# A minibinder against archaeal nicotinamide-nucleotide adenylyltransferase

The starting design was a 71-residue minibinder that laid its first helix, its third strand and the loop between them against an archaeal nicotinamide-nucleotide adenylyltransferase. All structures and binding effects described here were computed rather than measured.

Target sequence: MPEPLEKPCHSKSGGEEGIQAAPVGTSEKRFNRALYVGRFQPFHLGHLEAVKHILRNAEEIIIVVGSAQESHTLDNPFTAGERAYMIRIALNEAGIDPAKYYIIPVIDLDVHGIWVSHVCSYVPKFDVVYSNEPLTRRLFIESGFKVESIPFFKRNVCSATEIRRRMLANANWEELLPKSVVNFIKEIKGIERLKDLAKTDKVQD

Starting binder: MRQTLTIDVTRESFDDNGKLLSRKKFAFSTTYDVEVDPKMISEFKQKVMDFVLAGLSDNDMYTIDYDIEDV

In silico complex, binder last:
């Protein structure tokens, strides 16, 4: 649902000069509100850069924490509440204005054909979706939404799956996360949780 | 049914002040004997990512898009 772009706000009131400089603290952003869906297991530096990029293009961001019902498994070790907190402390650490974002957990549905309307029932109206995930992109495109790709820097290419693998292997995982998120994971004994899950899952097999 | 999947990669390079210096595009295609699904897209995109990221600058920015055409 595209929204009309609001007229630019200029930093100089009633100015005698033309558009000498871009308005300070004012931007004509492409979008009013963007949707960004992820599991965030955990929230990592690549996710943070995506949020920053989206906020350069949209006034607000809705961060949907998908699979909110999942926790305490190898693929989904953290609760939705823990993931939401990771996002909040990481965005706060990065100096992002809390008024510019929503963090909304959404549980899965088994029916892809209604998944978009399901998500829409939990979030305020938005005019663009940012996603690089092919299924997510297809579902929103088929529902008539504008979908944008998220650019990335090579230095930020690392998946949440690889991060969790490094945690289990006692490899270097901390450099891939915001410092605040590293500290939180240690505080909740998250590595110990993940290792216990790997041991328990292996025994049950 | 035959479909061609094309992955388009846009590389953007910036100077020290954040000004765009260049934008280059690359395209990678493969053809399947069946209808392309999201899993196939993810798999081919990963191969393209592995190729594009090898030996390139850590500070370049990349956008990856795809398109599917009937053969």
């Amino acid at each position: 649902m595209p929204e009309p772009l609001e007229k630019p706000c200029h930093s100089k009131s009633g100015g005698e000069e033309g558009i000498q400089a871009a308005p300070v603290g004012t931007s004509e952003k492409r979008f009013n509100r963007a949707l960004y869906v992820g599991r965030f297991q955990p929230f990592h530096l690549g996710h943070l850069e995506a949020v920053k990029h989206i906020l350069r293009n949209a006034e607000e961001i809705i961060i949907v924490v998908g699979s909110a019902q999942e926790s305490h498994t190898l693929d989904n070790p953290f609760t939705a509440g823990e993931r939401a907190y990771m996002i909040r402390i990481a965005l706060n650490e990065a100096g992002i204005d809390p008024a510019k974002y929503y963090i909304i957990p959404v549980i899965d549905l088994d029916v892809h054909g209604i998944w978009v309307s399901h998500v829409c029932s939990y979030v305020p109206k938005f005019d663009v979706v940012y996603s690089n995930e092919p299924l997510t992109r297809r579902l929103f495109i088929e529902s008539g939404f504008k979908v944008e790709s998220i650019p990335f820097f090579k230095r930020n290419v690392c998946s949440a799956t690889e991060i969790r693998r490094r945690m289990l292997a006692n490899a270097n995982w901390e450099e891939l996360l915001p410092k605040s998120v590293v500290n939180f994971i240690k505080e909740i004994k998250g590595i110990e949780r993940l290792k216990d899950l790997a041991k328990t899952d292996k025994v049950q097999d | 049914m035959r479909q061609t999947l094309t992955i388009d990669v846009t590389r953007e390079s910036f100077d020290d002040n954040g000004k765009l210096l260049s934008r280059k595009k690359f395209a990678f295609s493969t053809t399947y004997d069946v209808e392309v699904d999201p899993k196939m897209i993810s798999e081919f995109k990963q191969k393209v990512m592995d190729f594009v990221l090898a030996g390139l600058s850590d500070n370049d920015m990349y956008t990856i898009d795809y398109d599917i055409e009937d053969v």

Binder residues M49, Y62 and I64 gathered around target F152, while binder D58, D60 and Y62 made backbone hydrogen bonds with target R155, K154 and F152, respectively. At a second patch, binder P38 and I41 rested against target P134. This design was the first reference, meaning the best design so far, on which each step was built and judged.

## Step 1: M49→L and L53→F

The M49→L, L53→F variant showed poorer predicted binding and was dropped. In the binder's helix, M49 had lain against target F152, and L53 against target K154 and V157. Both replacements were hydrophobic, so shape may have mattered, but the variant could not be placed reliably.

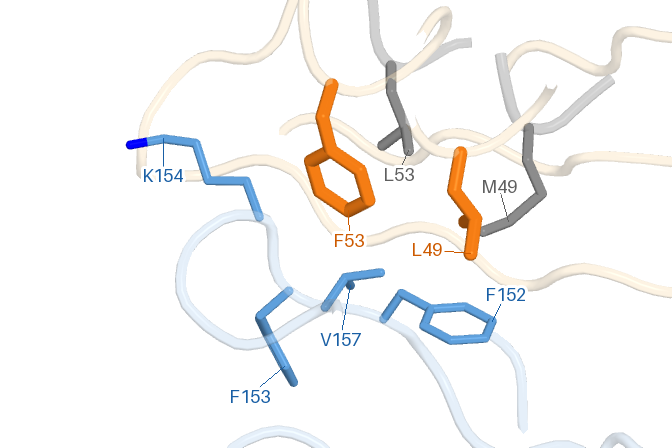
M49→L and L53→F near target F152, K154 and V157, with old side chains gray, new ones orange and target residues blue. The close-ups each come from a single predicted structure, whose polar contacts are dashed; a bond that most other predictions lack is treated as absent in the text.

## Step 2: D58→K

The predicted binding verdict on D58→K was a worsening, so aspartate stayed. This loop residue had leaned on target R155 and bonded to its backbone. Lysine's placement was uncertain, but a positive charge plausibly suited that basic neighborhood poorly.

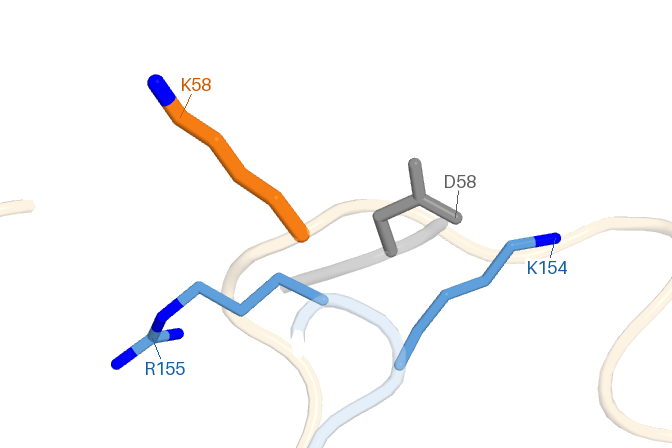
D58→K beside target K154 and R155.

## Step 3: K45→L

Variant K45→L behaved as a compromised binder in the predictions and was set aside. The helix lysine had donated a hydrogen bond to the backbone of target N132. Leucine's side chain cannot do so, which may explain the loss, although no dependable complex emerged.

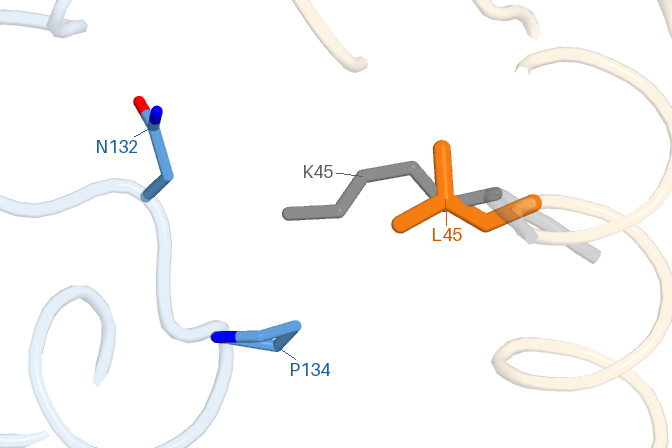
K45→L, overlaid on the reference pose, near target N132 and P134.

## Step 4: S57→W and D60→L

With S57→W and D60→L, modelled affinity seemed lower, and the reference stood. In the binder's loop, S57 had grazed target K154, and D60 had bonded to its backbone. Two hydrophobic replacements might have unsettled this loop, but the variant's position remained unresolved.

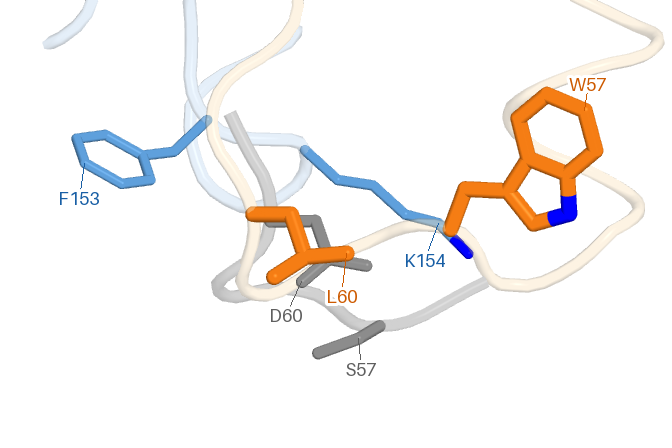
S57→W and D60→L, overlaid on the reference pose, beside target F153 and K154.

## Step 5: Y66→E

The change evaluated was Y66→E, and the result was a looser predicted binder, so tyrosine stayed. On the third strand, Y66 had only brushed target P134 and R137. Those faint contacts, with no reliable structure for the variant, did not explain the loss.

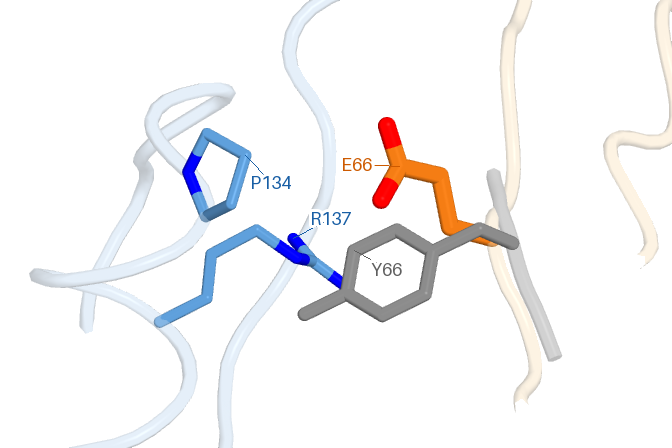
Y66→E, overlaid on the reference pose, near target P134 and R137.

## Step 6: N59→Q and I68→L

The N59→Q, I68→L variant showed essentially unchanged predicted binding and was not adopted. Glutamine, another amide, preserved the loop's hydrogen bond to target R155. Strand position 68 lost its marginal contact with target R138, while binder Y66 settled against target P134.

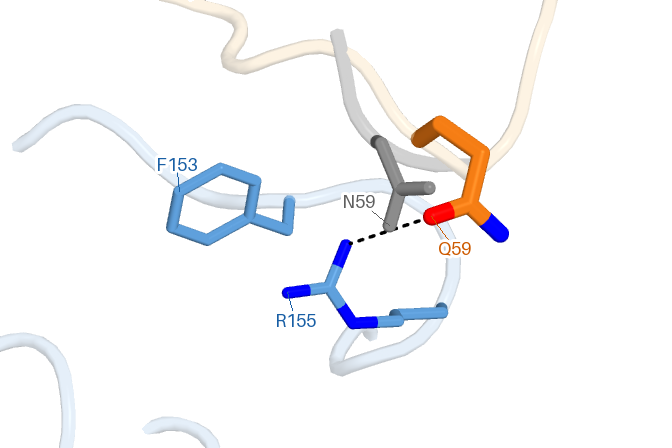
N59→Q beside target F153 and R155.

## Step 7: M61→I and I68→E

For M61→I with I68→E, the computed verdict was worse binding, and neither was kept. On the strand, M61 had nestled against target P151 and F153, while I68 had skimmed target R138. Branched isoleucine might have fitted less well than flexible methionine, but the pose was uncertain and neither change was isolated.

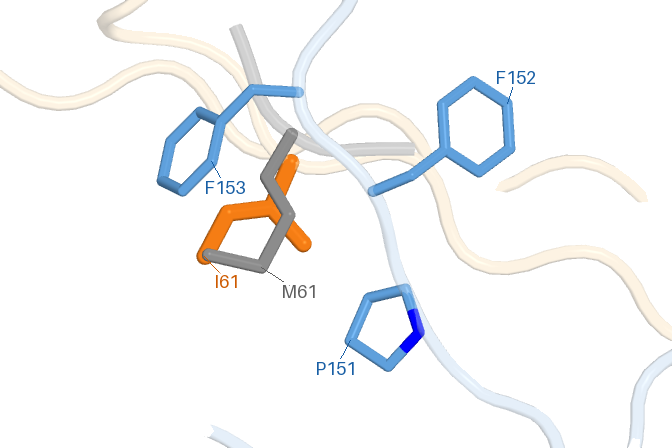
M61→I, overlaid on the reference pose, near target P151, F152 and F153.

## Step 8: M61→H and I64→L

Variant M61→H, I64→L behaved as a weaker binder in the calculations and was discarded. The original strand residues had together covered target P151, F152 and F153. Polar histidine may have suited that nonpolar stretch poorly, although no trustworthy pose showed this.

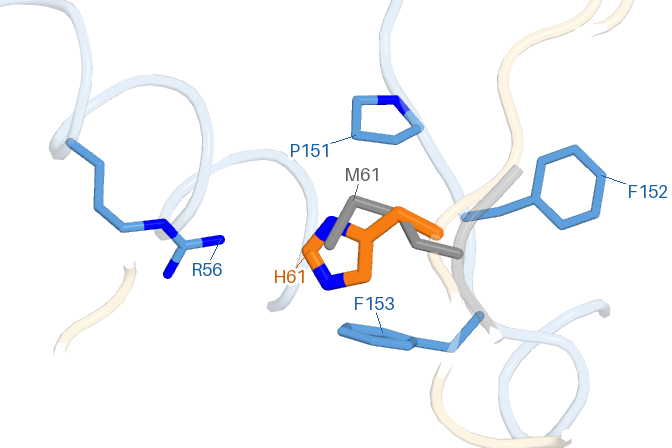
M61→H with target R56, P151, F152 and F153.

## Step 9: L56→A

The predicted affinity of L56→A appeared far higher, and this variant became the reference. The loop position kept its backbone hydrogen bond to target K154 and now also sat against that lysine. The smaller side chain perhaps let the loop seat more comfortably, though the added contact hardly explained so large a gain.

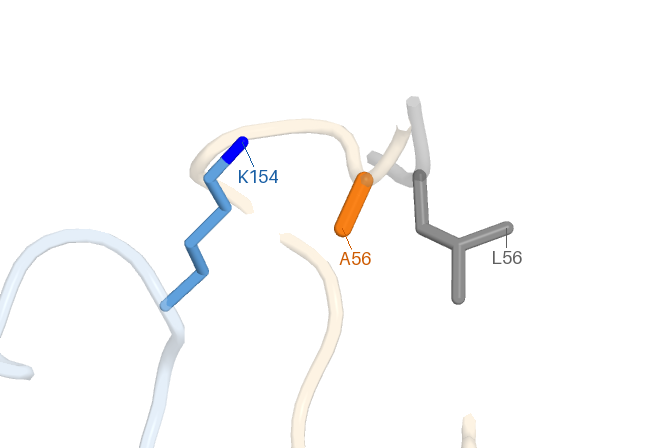
L56→A beside target K154.

## Step 10: I64→L and Y66→F

Evaluating I64→L with Y66→F gave a tighter predicted binder, and both strand changes were carried forward. Binder L64 stayed against target F152 and added a backbone hydrogen bond to target S149. Binder Y66 had by now been resting on target P134 and R137; phenylalanine, lacking the hydroxyl, kept both and also reached N132.

Binder K45 gained a salt bridge to target E133 and contact with P134, and binder D65 gained a salt bridge to target R137. Binder P38 left target P134 and L135, and binder A56 lost its packing against target K154. The interface seemed to have shifted, and neither change could take sole credit.

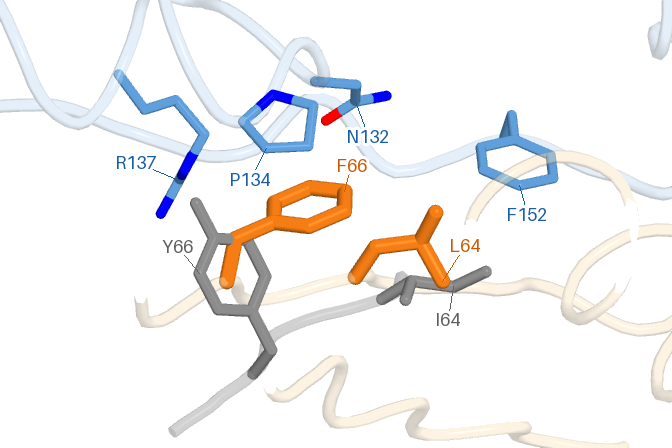
I64→L and Y66→F among target N132, P134, R137 and F152.

## Step 11: D58→K and D65→G

The D58→K, D65→G variant showed poorer computed binding and was dropped. Binder K58 kept the loop's contacts with target R155 but brought like charges together. On the strand, glycine gave up the salt bridge to target R137 and the hydrogen bond to target S149. Either change could have contributed.

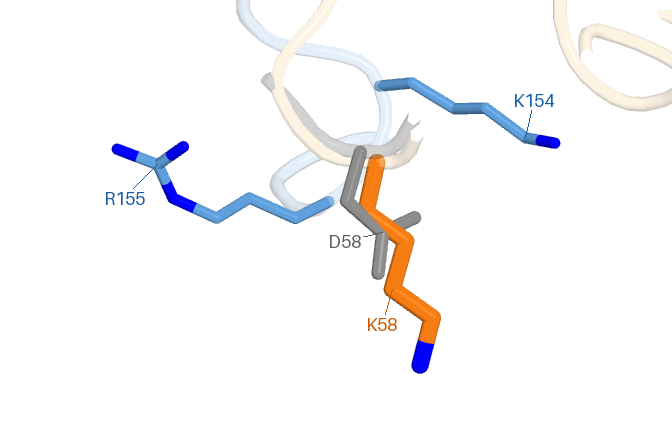
D58→K next to target K154 and R155.

## Step 12: D58→E and Y62→F

The predicted verdict on D58→E with Y62→F was improved binding, making this the reference. The longer acid retained its contacts with target R155, added a hydrogen bond to that residue's backbone and lay along target K154. Binder F62 preserved the strand's backbone bond and packing with target F152, suggesting that the hydroxyl was dispensable. The new contacts belonged to glutamate, but the two effects were not separated.

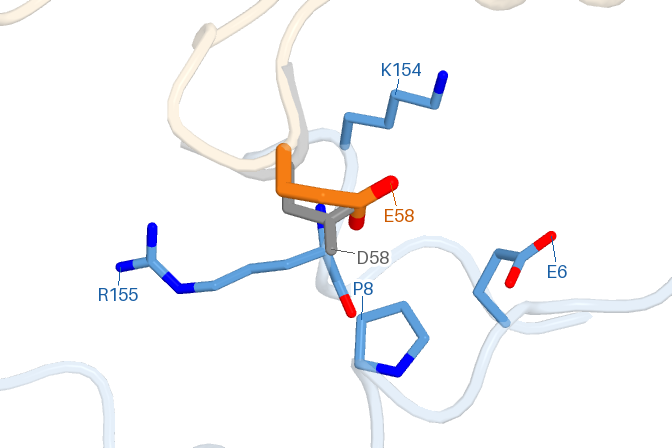
D58→E near target K154 and R155, with the old binder overlaid on the new pose.

## Step 13: L64→H

Variant L64→H behaved as a severely compromised binder in the predictions, so leucine stayed. Histidine still touched target F152 and kept the backbone bond to target S149, so the contacts did not explain the drop. Burying a polar ring in a hydrophobic cluster may have been costly.

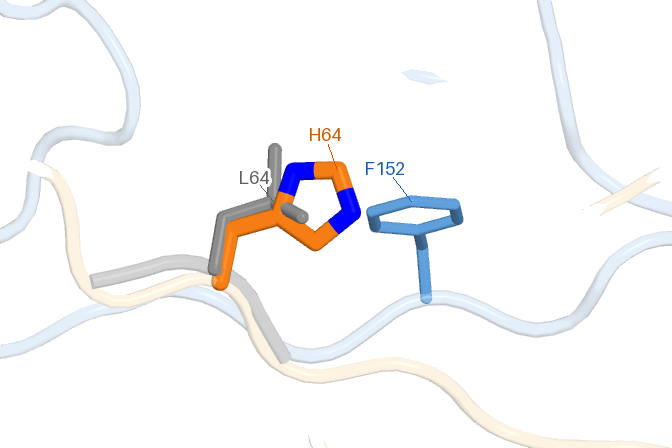
L64→H beside target F152.

## Step 14: L53→F and M61→H

With L53→F and M61→H, computed affinity seemed far lower, and the reference stood. Both positions kept their target partners and also reached target F152. Elsewhere, binder F14 lost target F153, binder K45 lost target P134, and binder E58 traded its added hydrogen bond to target R155 for a salt bridge with K154. Extra bulk in the helix or polarity in the strand may have disturbed the fit.

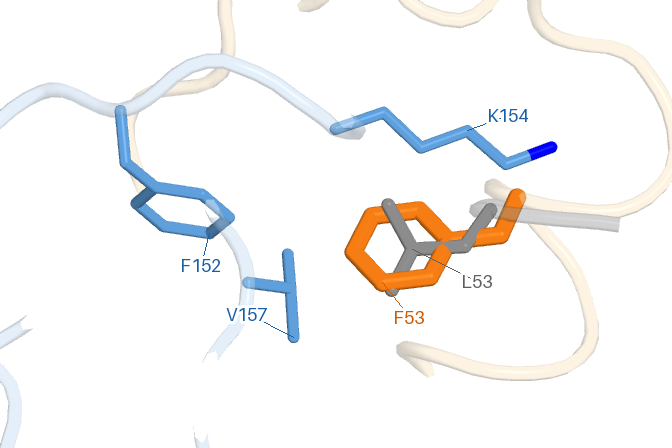
L53→F among target F152, K154 and V157.

## Step 15: M61→I and F66→R

The pair evaluated was M61→I and F66→R, and the resulting binder, predicted to be far looser, was rejected. Binder M61 had covered target P151 and F153, and binder F66 target N132, P134 and R137. The new arginine might have been repelled by target R137, but the variant had no reliable placement, and isoleucine could also have hurt.

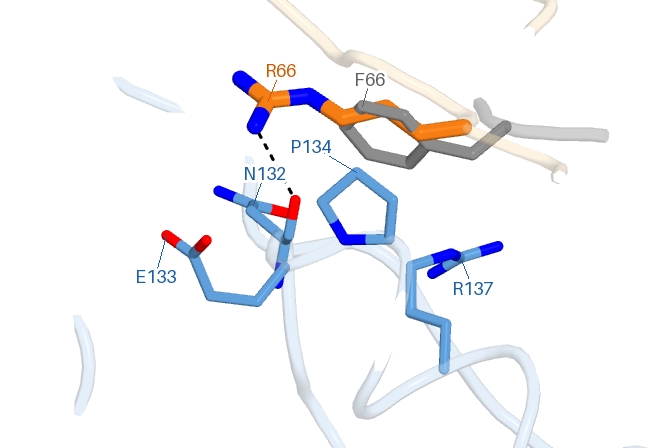
F66→R near target N132, E133, P134 and R137.

## Step 16: E58→G and F62→Y

The E58→G, F62→Y variant showed far poorer predicted binding and was not kept. Glycine maintained backbone bonding to target R155 but had no side chain to lay against it or K154. Tyrosine retained the contacts with target F152 and also touched K154. Lost packing and a more flexible loop were plausible causes, although the restored hydroxyl could not be excluded.

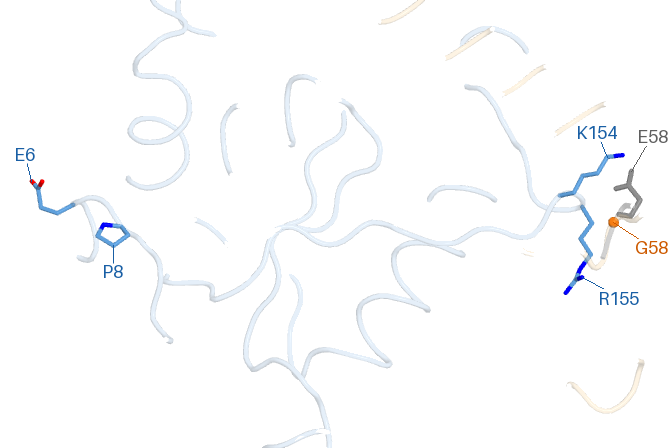
E58→G with target E6, P8, K154 and R155.

## What the predictions favored

The best design came from step 12. It carried L56→A, D58→E, Y62→F, I64→L and Y66→F, had a confidently modelled interface, and was predicted to bind far better than the start.

Final binder: MRQTLTIDVTRESFDDNGKLLSRKKFAFSTTYDVEVDPKMISEFKQKVMDFVLAGASENDMFTLDFDIEDV

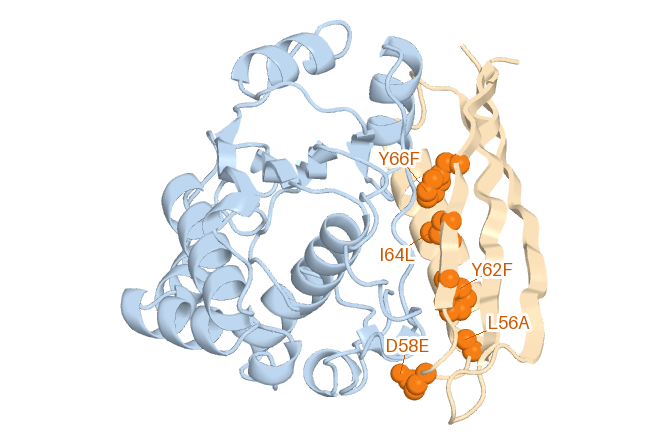
The final complex, with the target pale blue, the binder pale orange and side chains that differ from the start as orange spheres.

The predictions favored hydrophobic side chains around target P151, F152, F153 and V157, supplied by binder M49, L53, M61, F62 and L64, alongside backbone hydrogen bonds from the strand and loop. Beside target K154 and R155, they preferred a small alanine at binder position 56, the clearest single gain, and an acid at 58. Around target N132 to R138, the favored design paired the ring of binder F66 with salt bridges from binder K45, D65 and D70.

Single changes argued against leucine at binder position 45, lysine at 58, histidine at 64 and glutamate at 66. Paired changes, less conclusively, argued against phenylalanine at 53, histidine or isoleucine at 61, arginine at 66, glycine at 58 or 65, and large hydrophobic residues at 57 and 60.